# Shaping an antibody Fv against a fructose-specific EIIA protein

The starting design is an antibody Fv whose heavy chain (HC) and light chain (LC) both rest against the fructose-specific EIIA component of a Bacillota phosphotransferase system (PTS).

Target sequence: MAMFTINNMNMNLEGHTQAEILVSLAELATSLNLVVDRDSLVKDYQEREQESTTGFGNGIAIPHAKSNNVKTAAILFGRSTTDIEWQSLDGKPVNTFISLLVPANEGDVHLKLLAQLSRKLVHQDFVEILKRGDTREVLEIINQAIS

Starting design: VH: DVQLQESGPSLVKPSQTLSLTCSVTGDLDTIGLLSWIRKFPGNRLEYMGYVTSRNKTYYNPSLKSRISITRDTSKNQYYLDLNSVTTEDTATYYCANLGNDYWGQGTLVTVSA VL: DIVLTQSPATLSVTPGNSVSLSCRASQSLEVMLHWYQQKSHESPRLLIKFADVLESGIPSRFSGSGSGTDFTLSINSVETEDFGMYFCQQLFKKLVTFGGGTKLEIK

Predicted complex (target, then binder):
């Protein structure tokens, strides 16, 4: 029942566009039985992106969904092999992804996790580990950020 | 380590085009996105739009038929053009890189017959 | 467009006292709200990012809180250099919008 484990990570996400990356993240969520089905989560991601960018900056995006399609609150982590256009706040592409998935009735958990991650994502040391750290390093710092 | 400075006319007549320049000095690699913001009399701020280092633009829909934001990397400059101005366009205009909290000093432009 | 409503419009305070400034959004912003200070004849200065993250170089007497639609900027023990305008700014939608501002002035 941990929100973030090594199984929630894909250090080599397939995809060269935002749409393809969101599909890859939805496939990961589906393989972990976190969601009703892949295509429903892709729609949830896309609807959220249409509201505003989830491109935080410094190469990081935080695609997230609060939805009835999410069975269990969880965090996914991934890295793409190429830079992906995400219309980030700093105008630069992204290649590192932290995805928050929260059931529709857990809005307070959703906001808490976004706030905790936002507090950490402004620190260069944290961002460098997300971009270049190994799976154990990333696991540790994300679990510390949300604890 | 980055400085932004607006320049251009302080007085523009109605129906003309307002053209402003934002000059950038220092480490240009930190500027991924350059925005234009204006402050009206009475302290109301309005976001006008941006251009990115990859030449993607976004314009406030209320201005979209009148506004153009461009850049010239060889001169380290960004440009705002606002067509067909009226007295309602009188404001202090800023260029900014919001992600790093870099702002120009602002330039007051008065639109008056 | 997302409307940000700041209250009060003007806040008079004696230095040394603490104040809270409100920003209320017309829809949820999640945590995508920044706070700026602008003194007379200066450019805006970022104080708080993402509702509650203090910007580097900003005194610790400033703090932010809130999420969703209701956000607060707090100044503990106001100092004379704190007087000026305060704006909230949302980055939830592509069209960035600002609140109408709160003027902090000496009582």
């Amino acid at each position: 029942m941990a929100m973030f484990t090594i199984n929630n990570m894909n250090m080599n996400l397939e995809g060269h566009t935002q749409a393809e990356i969101l599909v890859s993240l939805a496939e990961l969520a589906t393989s972990l039985n976190l969601v009703v089905d892949r295509d429903s989560l892709v729609k949830d991601y896309q609807e959220r992106e249409q509201e505003s960018t989830t491109g935080f900056g410094n190469g990081i995006a935080i695609p997230h969904a609060k939805s009835n399609n999410v069975k269990t609150a969880a965090i996914l982590f991934g890295r793409s092999t190429t830079d992906i256009e995400w219309q980030s706040l700093d105008g630069k592409p992204v290649n590192t992804f932290i995805s928050l998935l929260v059931p529709a009735n857990e809005g307070d958990v959703h906001l808490k996790l976004l706030a905790q991650l936002s507090r950490k994502l402004v620190h260069q040391d944290f961002v460098e580990i997300l971009k270049r750290g190994d799976t154990r390093e990333v696991l540790e710092i994300i679990n510390q950020a949300i604890s | 380590d980055v400085q932004l400075q607006e320049s251009g006319p302080s007085l523009v007549k109605p129906s003309q085009t307002l053209s402003l320049t934002c000059s950038v000095t220092g480490d240009l690699d930190t500027i991924g996105l350059l925005s234009w913001i204006r402050k009206f009399p009475g302290n109301r701020l309005e976001y006008m739009g941006y251009v990115t280092s990859r030449n993607k633009t976004y314009y406030n829909p209320s201005l979209k038929s009148r506004i153009s934001i461009t850049r010239d990397t060889s001169k380290n400059q960004y440009y705002l053009d606002l067509n067909s101005v009226t007295t309602e366009d009188t404001a202090t205009y800023y260029c900014a890189n919001l992600g790093n909290d870099y702002w120009g000093q602002g330039t007051l432009v008065t639109v008056s017959a | 467009d997302i409307v940000l409503t700041q209250s009060p419009a003007t806040l008079s305070v004696t230095p040394g006292n603490s104040v809270s400034l409100s920003c209320r959004a017309s829809q949820s912003l999640e945590v995508m709200l920044h706070w700026y200070q602008q003194k007379s004849h200066e450019s805006p200065r970022l104080l708080i990012k993402f509702a509650d993250v203090l910007e580097s170089g900003i005194p610790s007497r400033f703090s932010g809180s809130g999420s969703g639609t209701d956000f607060t900027l707090s100044i503990n023990s106001v100092e004379t250099e704190d007087f000026g305008m305060y704006f909230c700014q949302q980055l939830f939608k592509k069209l960035v919008t600002f609140g109408g501002g709160t003027k902090l002035e000496i009582k």

All structures and outcomes here are computed: a score for the modelled interface, rather than an experiment, settles each comparison. Binder residues are marked HC or LC and numbered sequentially along each chain, not by an antibody scheme.

The LC covers a largely helical surface. LC Glu30 forms a salt bridge with target Arg48, LC Phe92 lies against target Arg48 and Glu51, and CDR-L2 reaches target Phe56, Ser118, Arg119 and Val122. The HC meets the target loop running from Glu85 to Pro93, where HC Leu33 rests on Asp90 and Gly91 and HC Arg54 pairs with Glu85.

Each round alters the reference, meaning the best design so far, and is judged against it.

## The loops around target Gly91 and Ser52

Round 1 makes the substitution HC S53H in CDR-H2, and predicted binding is reduced. The serine only grazes target Gly91. With histidine, the complex cannot be modelled with confidence, so there are no contacts to explain the loss. Serine stays.

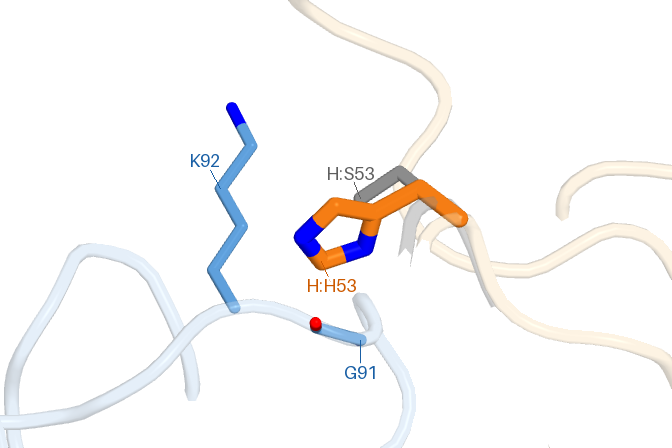
HC S53H beside target Gly91 and Lys92, with the old side chain in gray, the new one in orange and target residues in blue. In every panel, a dashed line is a polar contact in that particular model; some don't hold up in repeat predictions, and the text doesn't count them.

Round 2 tries LC F92L in CDR-L3, which is far inferior by the score. The phenylalanine lies against target Arg48 and Glu51, and its backbone hydrogen-bonds to target Ser52. The leucine variant has no reliable placement, but a flat ring may cover those long, charged side chains better than a smaller, branched group can. The reference keeps phenylalanine.

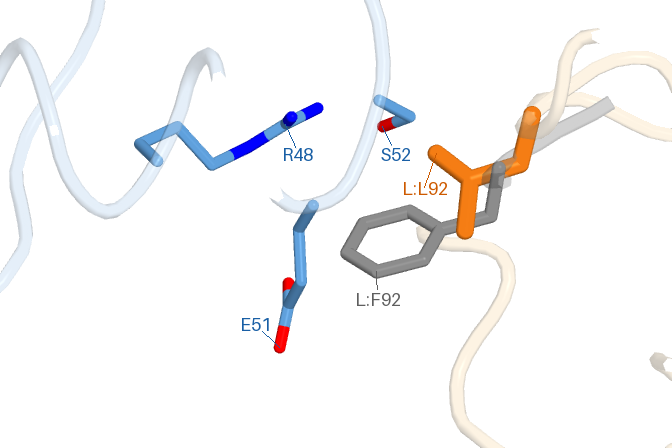
LC F92L with target Arg48, Glu51 and Ser52.

With HC G32A in round 3, predicted binding is essentially unchanged. This CDR-H1 glycine lightly brushes target Asp90, Gly91 and Lys92. Alanine settles against Lys92, while across the interface LC Val53 loses contact with target Val122. The gain and loss may offset each other, and the substitution is not kept.

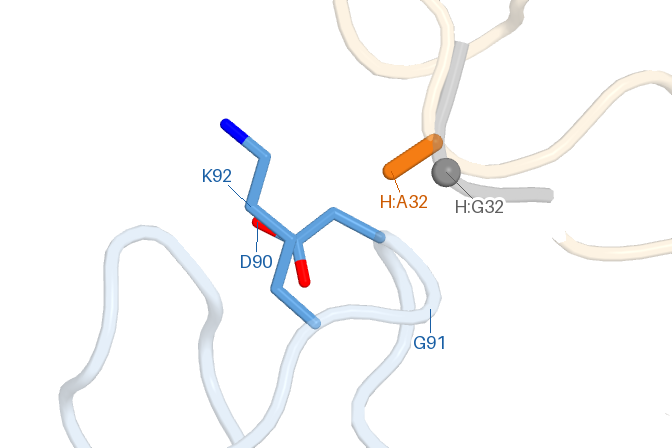
HC G32A next to target Asp90, Gly91 and Lys92.

Round 4 changes the neighboring position with HC L33R, and predicted binding improves. Where leucine rests on target Asp90 and Gly91, arginine hydrogen-bonds to the backbone of target Ser88 and lies along Leu89. An exposed loop offers carbonyl oxygens as well as nonpolar surface, which probably suits a long side chain tipped with hydrogen-bond donors. This design becomes the reference.

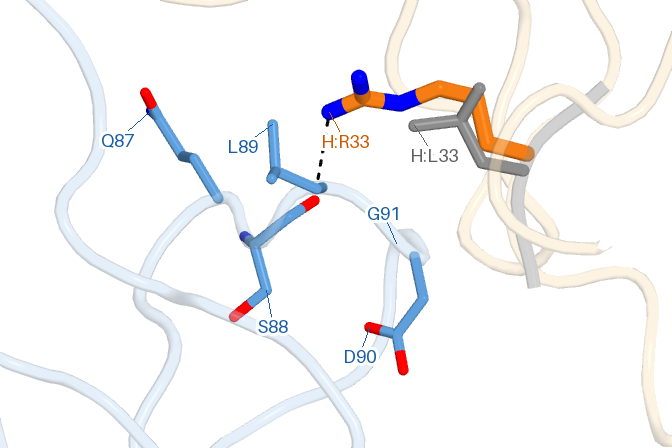
HC L33R along the target loop from Gln87 to Gly91.

## CDR-H2 and the Glu85–Pro93 loop

Round 5 combines HC S53Y/LC L29I, and the pair is superior by the score. HC Ser53 has no lasting target contact in the reference, whereas tyrosine reaches target Lys92 and Pro93. Aromatic rings often sit well against proline and the hydrocarbon part of lysine. At LC position 29 in CDR-L1, neither leucine nor isoleucine steadily touches the target. Tyrosine offers the visible explanation, but isoleucine could influence its own loop, so the credit belongs to the pair. Both are carried forward.

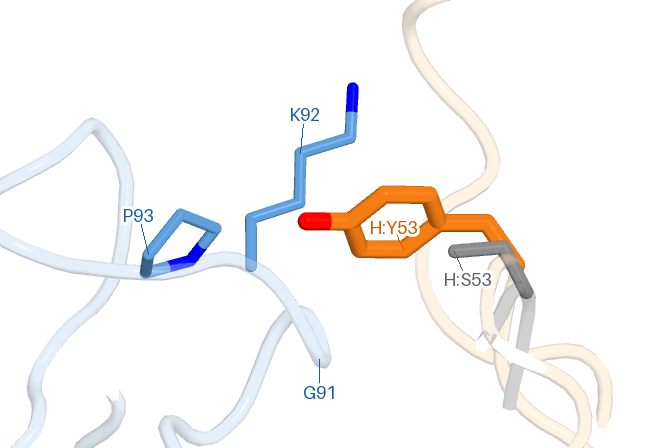
HC S53Y with target Gly91, Lys92 and Pro93.

In round 6, HC Y53F reduces predicted binding. Without its hydroxyl, the ring still meets target Lys92 but exchanges Pro93 for Gly91. The hydroxyl may help orient the ring or suit a partly solvated site, although it shows no hydrogen bond to the target. Together with the histidine result, this suggests that aromatic residues are not interchangeable here. Tyrosine remains.

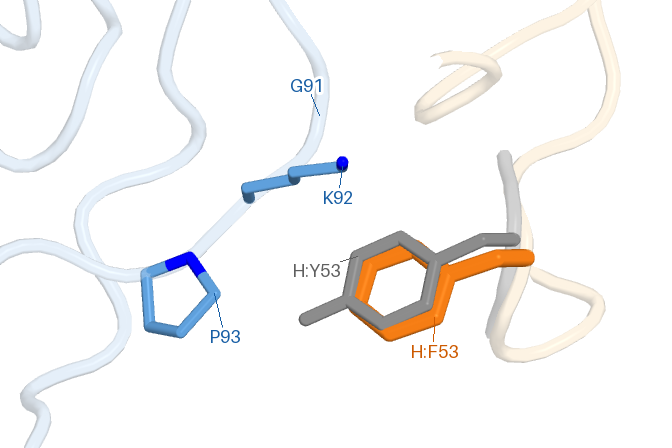
HC Y53F beside target Gly91, Lys92 and Pro93.

HC K56R, in round 7, is about level with the reference by the score. Lysine makes no persistent contact, and arginine only skims target Gln87. Swapping one positive side chain for another at the rim seems to matter little, and lysine is retained.

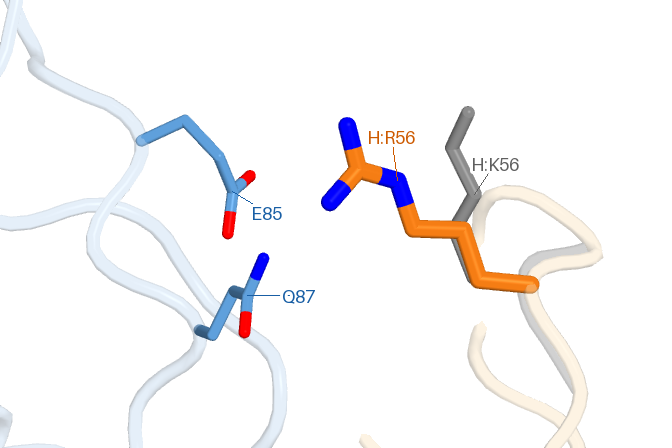
HC K56R near target Glu85 and Gln87.

## Target Arg119 and the surface around Asn58

Round 8 introduces LC D52S in CDR-L2, and predicted binding is improved. In the reference, the aspartate forms a salt bridge with Arg119 on a target helix, which serine scarcely reaches. The contacts alone do not explain the gain. One possibility is that the charge pair does not repay the cost of stripping water from the carboxylate. Serine joins the reference.

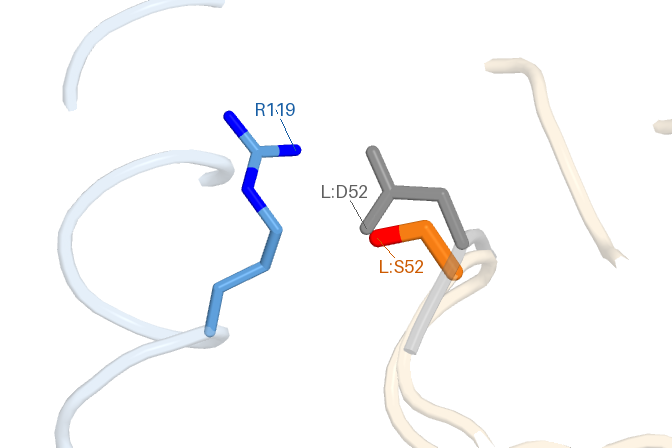
LC D52S with target Arg119.

Round 9 tests HC G99Y in CDR-H3, giving a design that is superior by the score. Glycine makes only glancing contact with target Leu89 and Asp90. Tyrosine presses against both, extends to target Gly57 and Asn58, and hydrogen-bonds to Asn58. The ring appears to fill vacant space between two target loops, and it is carried forward.

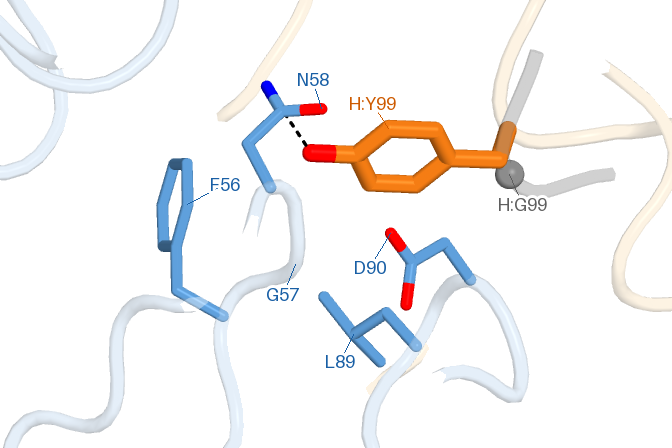
HC G99Y among target Phe56, Gly57, Asn58, Leu89 and Asp90.

## The LC loops and the helical face

The paired substitutions of round 10, LC F50L/K93Y, reduce predicted binding. LC Phe50 touches target Phe56, Leu89, Ser118 and Val122, and leucine keeps only Phe56 and Ser118. LC Lys93 hydrogen-bonds to the backbone of target Glu51, while tyrosine both hydrogen-bonds to that residue and leans on it. Thinner hydrophobic coverage at LC position 50 is a plausible cause, but neither substitution is tested alone. Both are dropped.

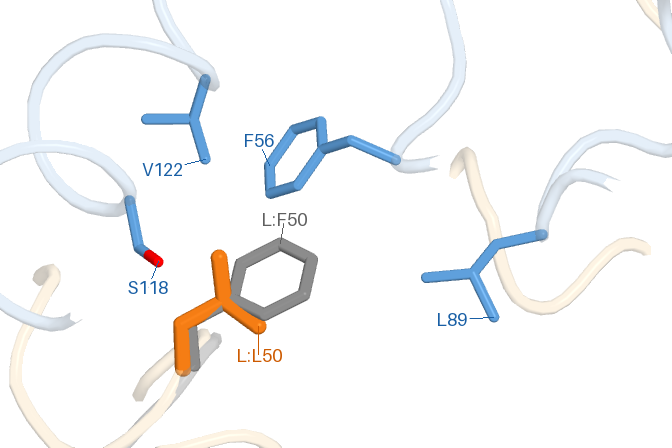
LC F50L with target Phe56, Leu89, Ser118 and Val122.

Round 11 makes LC E30D in CDR-L1, and the result is inferior by the score. Aspartate stays against target Leu111 and Leu114 but loses glutamate's salt bridge to Arg48 and its hydrogen bond and packing with His64. Elsewhere, LC Phe92 comes away from target Arg48, while HC Tyr53 gains contact with target Pro93. Since the charge is the same, the likely issue is reach, as aspartate is a methylene shorter. Glutamate stays.

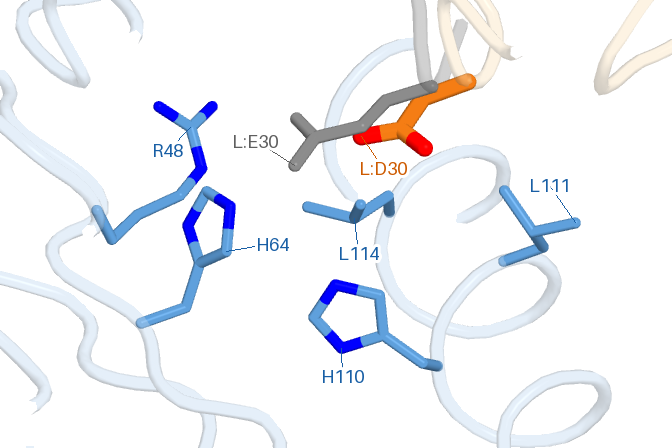
LC E30D among target Arg48, His64, His110, Leu111 and Leu114.

Predicted binding holds about steady with LC K93T in round 12. Threonine gives up lysine's hydrogen bond to the backbone of target Glu51 and merely brushes Glu51 and Ser52. That bond therefore seems to contribute little. The reference is left as it is.

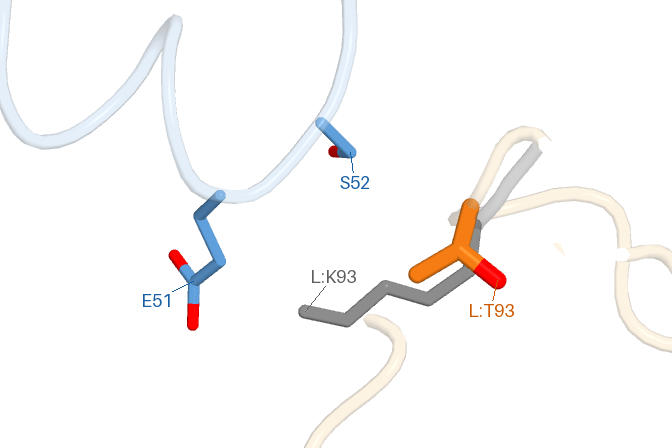
LC K93T beside target Glu51 and Ser52.

## Around target Leu89 and Asp90

In round 13, LC M32L in CDR-L1 makes no clear difference to the score. Methionine sits against target Leu89, and leucine touches it only faintly. Other residues, including LC Phe50, LC Leu91 and HC Tyr99, also surround Leu89 and may cushion the change. Methionine is kept.

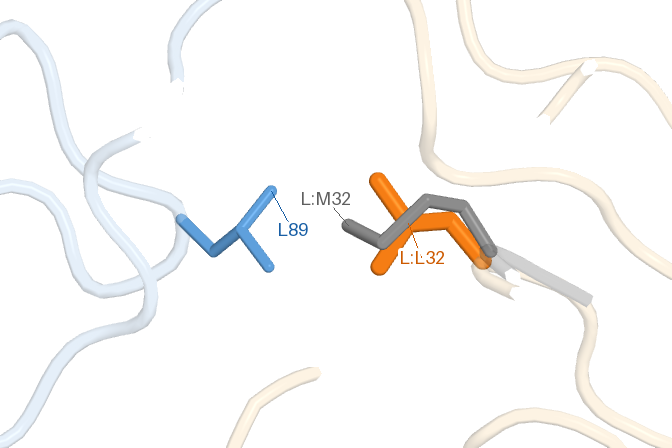
LC M32L with target Leu89.

Round 14 brings HC G32S, and predicted binding is greatly reduced. Where glycine only skirts the loop, serine hydrogen-bonds to the backbone of target Asp90 and rests on Lys92. However, HC Asp29 loses its backbone hydrogen bond to target Lys92, and HC Tyr99 no longer lies against target Gly57 and Asn58. The new bond may hold the loop in a position that spoils these neighboring contacts. Alanine is tolerated in round 3, but in a design without HC Arg33 or Tyr99, so either serine's hydroxyl or the more crowded surroundings could be responsible. Glycine remains.

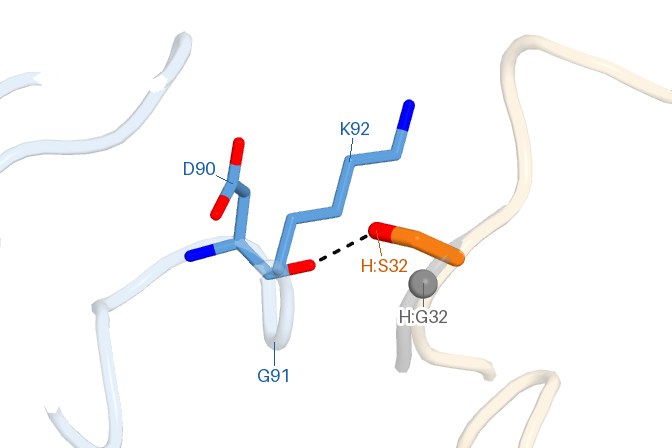
HC G32S next to target Asp90, Gly91 and Lys92.

HC Y99F leaves predicted binding roughly unchanged in round 15. Phenylalanine cannot make the hydrogen bond to target Asn58, yet it preserves the packing against Gly57, Asn58, Leu89 and Asp90. This points to the ring as the main source of the benefit, in contrast to HC position 53, where removing the hydroxyl has a cost. The reference retains tyrosine.

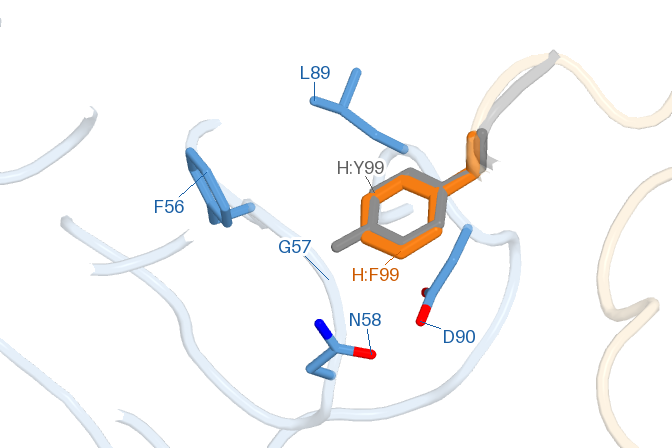
HC Y99F among target Phe56, Gly57, Asn58, Leu89 and Asp90.

## The whole interface

The best design overall is the reference established in round 9. It carries HC L33R/S53Y/G99Y and LC L29I/D52S, is far superior to the start by the score, and has a confidently modelled interface.

Final design: VH: DVQLQESGPSLVKPSQTLSLTCSVTGDLDTIGRLSWIRKFPGNRLEYMGYVTYRNKTYYNPSLKSRISITRDTSKNQYYLDLNSVTTEDTATYYCANLYNDYWGQGTLVTVSA VL: DIVLTQSPATLSVTPGNSVSLSCRASQSIEVMLHWYQQKSHESPRLLIKFASVLESGIPSRFSGSGSGTDFTLSINSVETEDFGMYFCQQLFKKLVTFGGGTKLEIK

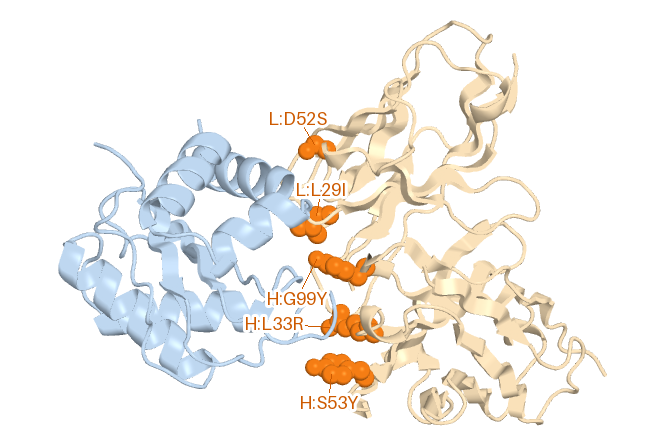
The final complex, with the target in pale blue, the binder in pale orange and the side chains that differ from the start as orange spheres.

On the target's loops, the predictions favor a long hydrogen-bond donor, HC Arg33, for the backbone of Ser88 and Leu89, and a tyrosine or phenylalanine at HC position 99 to span from Asn58 to Leu89. Beside target Lys92 they prefer HC Tyr53, whose gain over serine is seen only together with LC Ile29.

On the helical face, they favor the full reach of LC Glu30 toward target Arg48 and His64, the ring of LC Phe92 over Arg48 and Glu51, and neutral serine over aspartate at LC position 52. LC Phe50 is probably worth keeping on the hydrophobic patch around target Phe56 and Val122. HC Arg56, LC Leu32 and LC Thr93 are tolerated without clear benefit.

The predictions argue against shortening LC Glu30, replacing LC Phe92 with leucine, or placing histidine or phenylalanine at HC position 53. They also strongly disfavor serine at HC position 32, where a new hydrogen bond comes with the loss of established contacts nearby.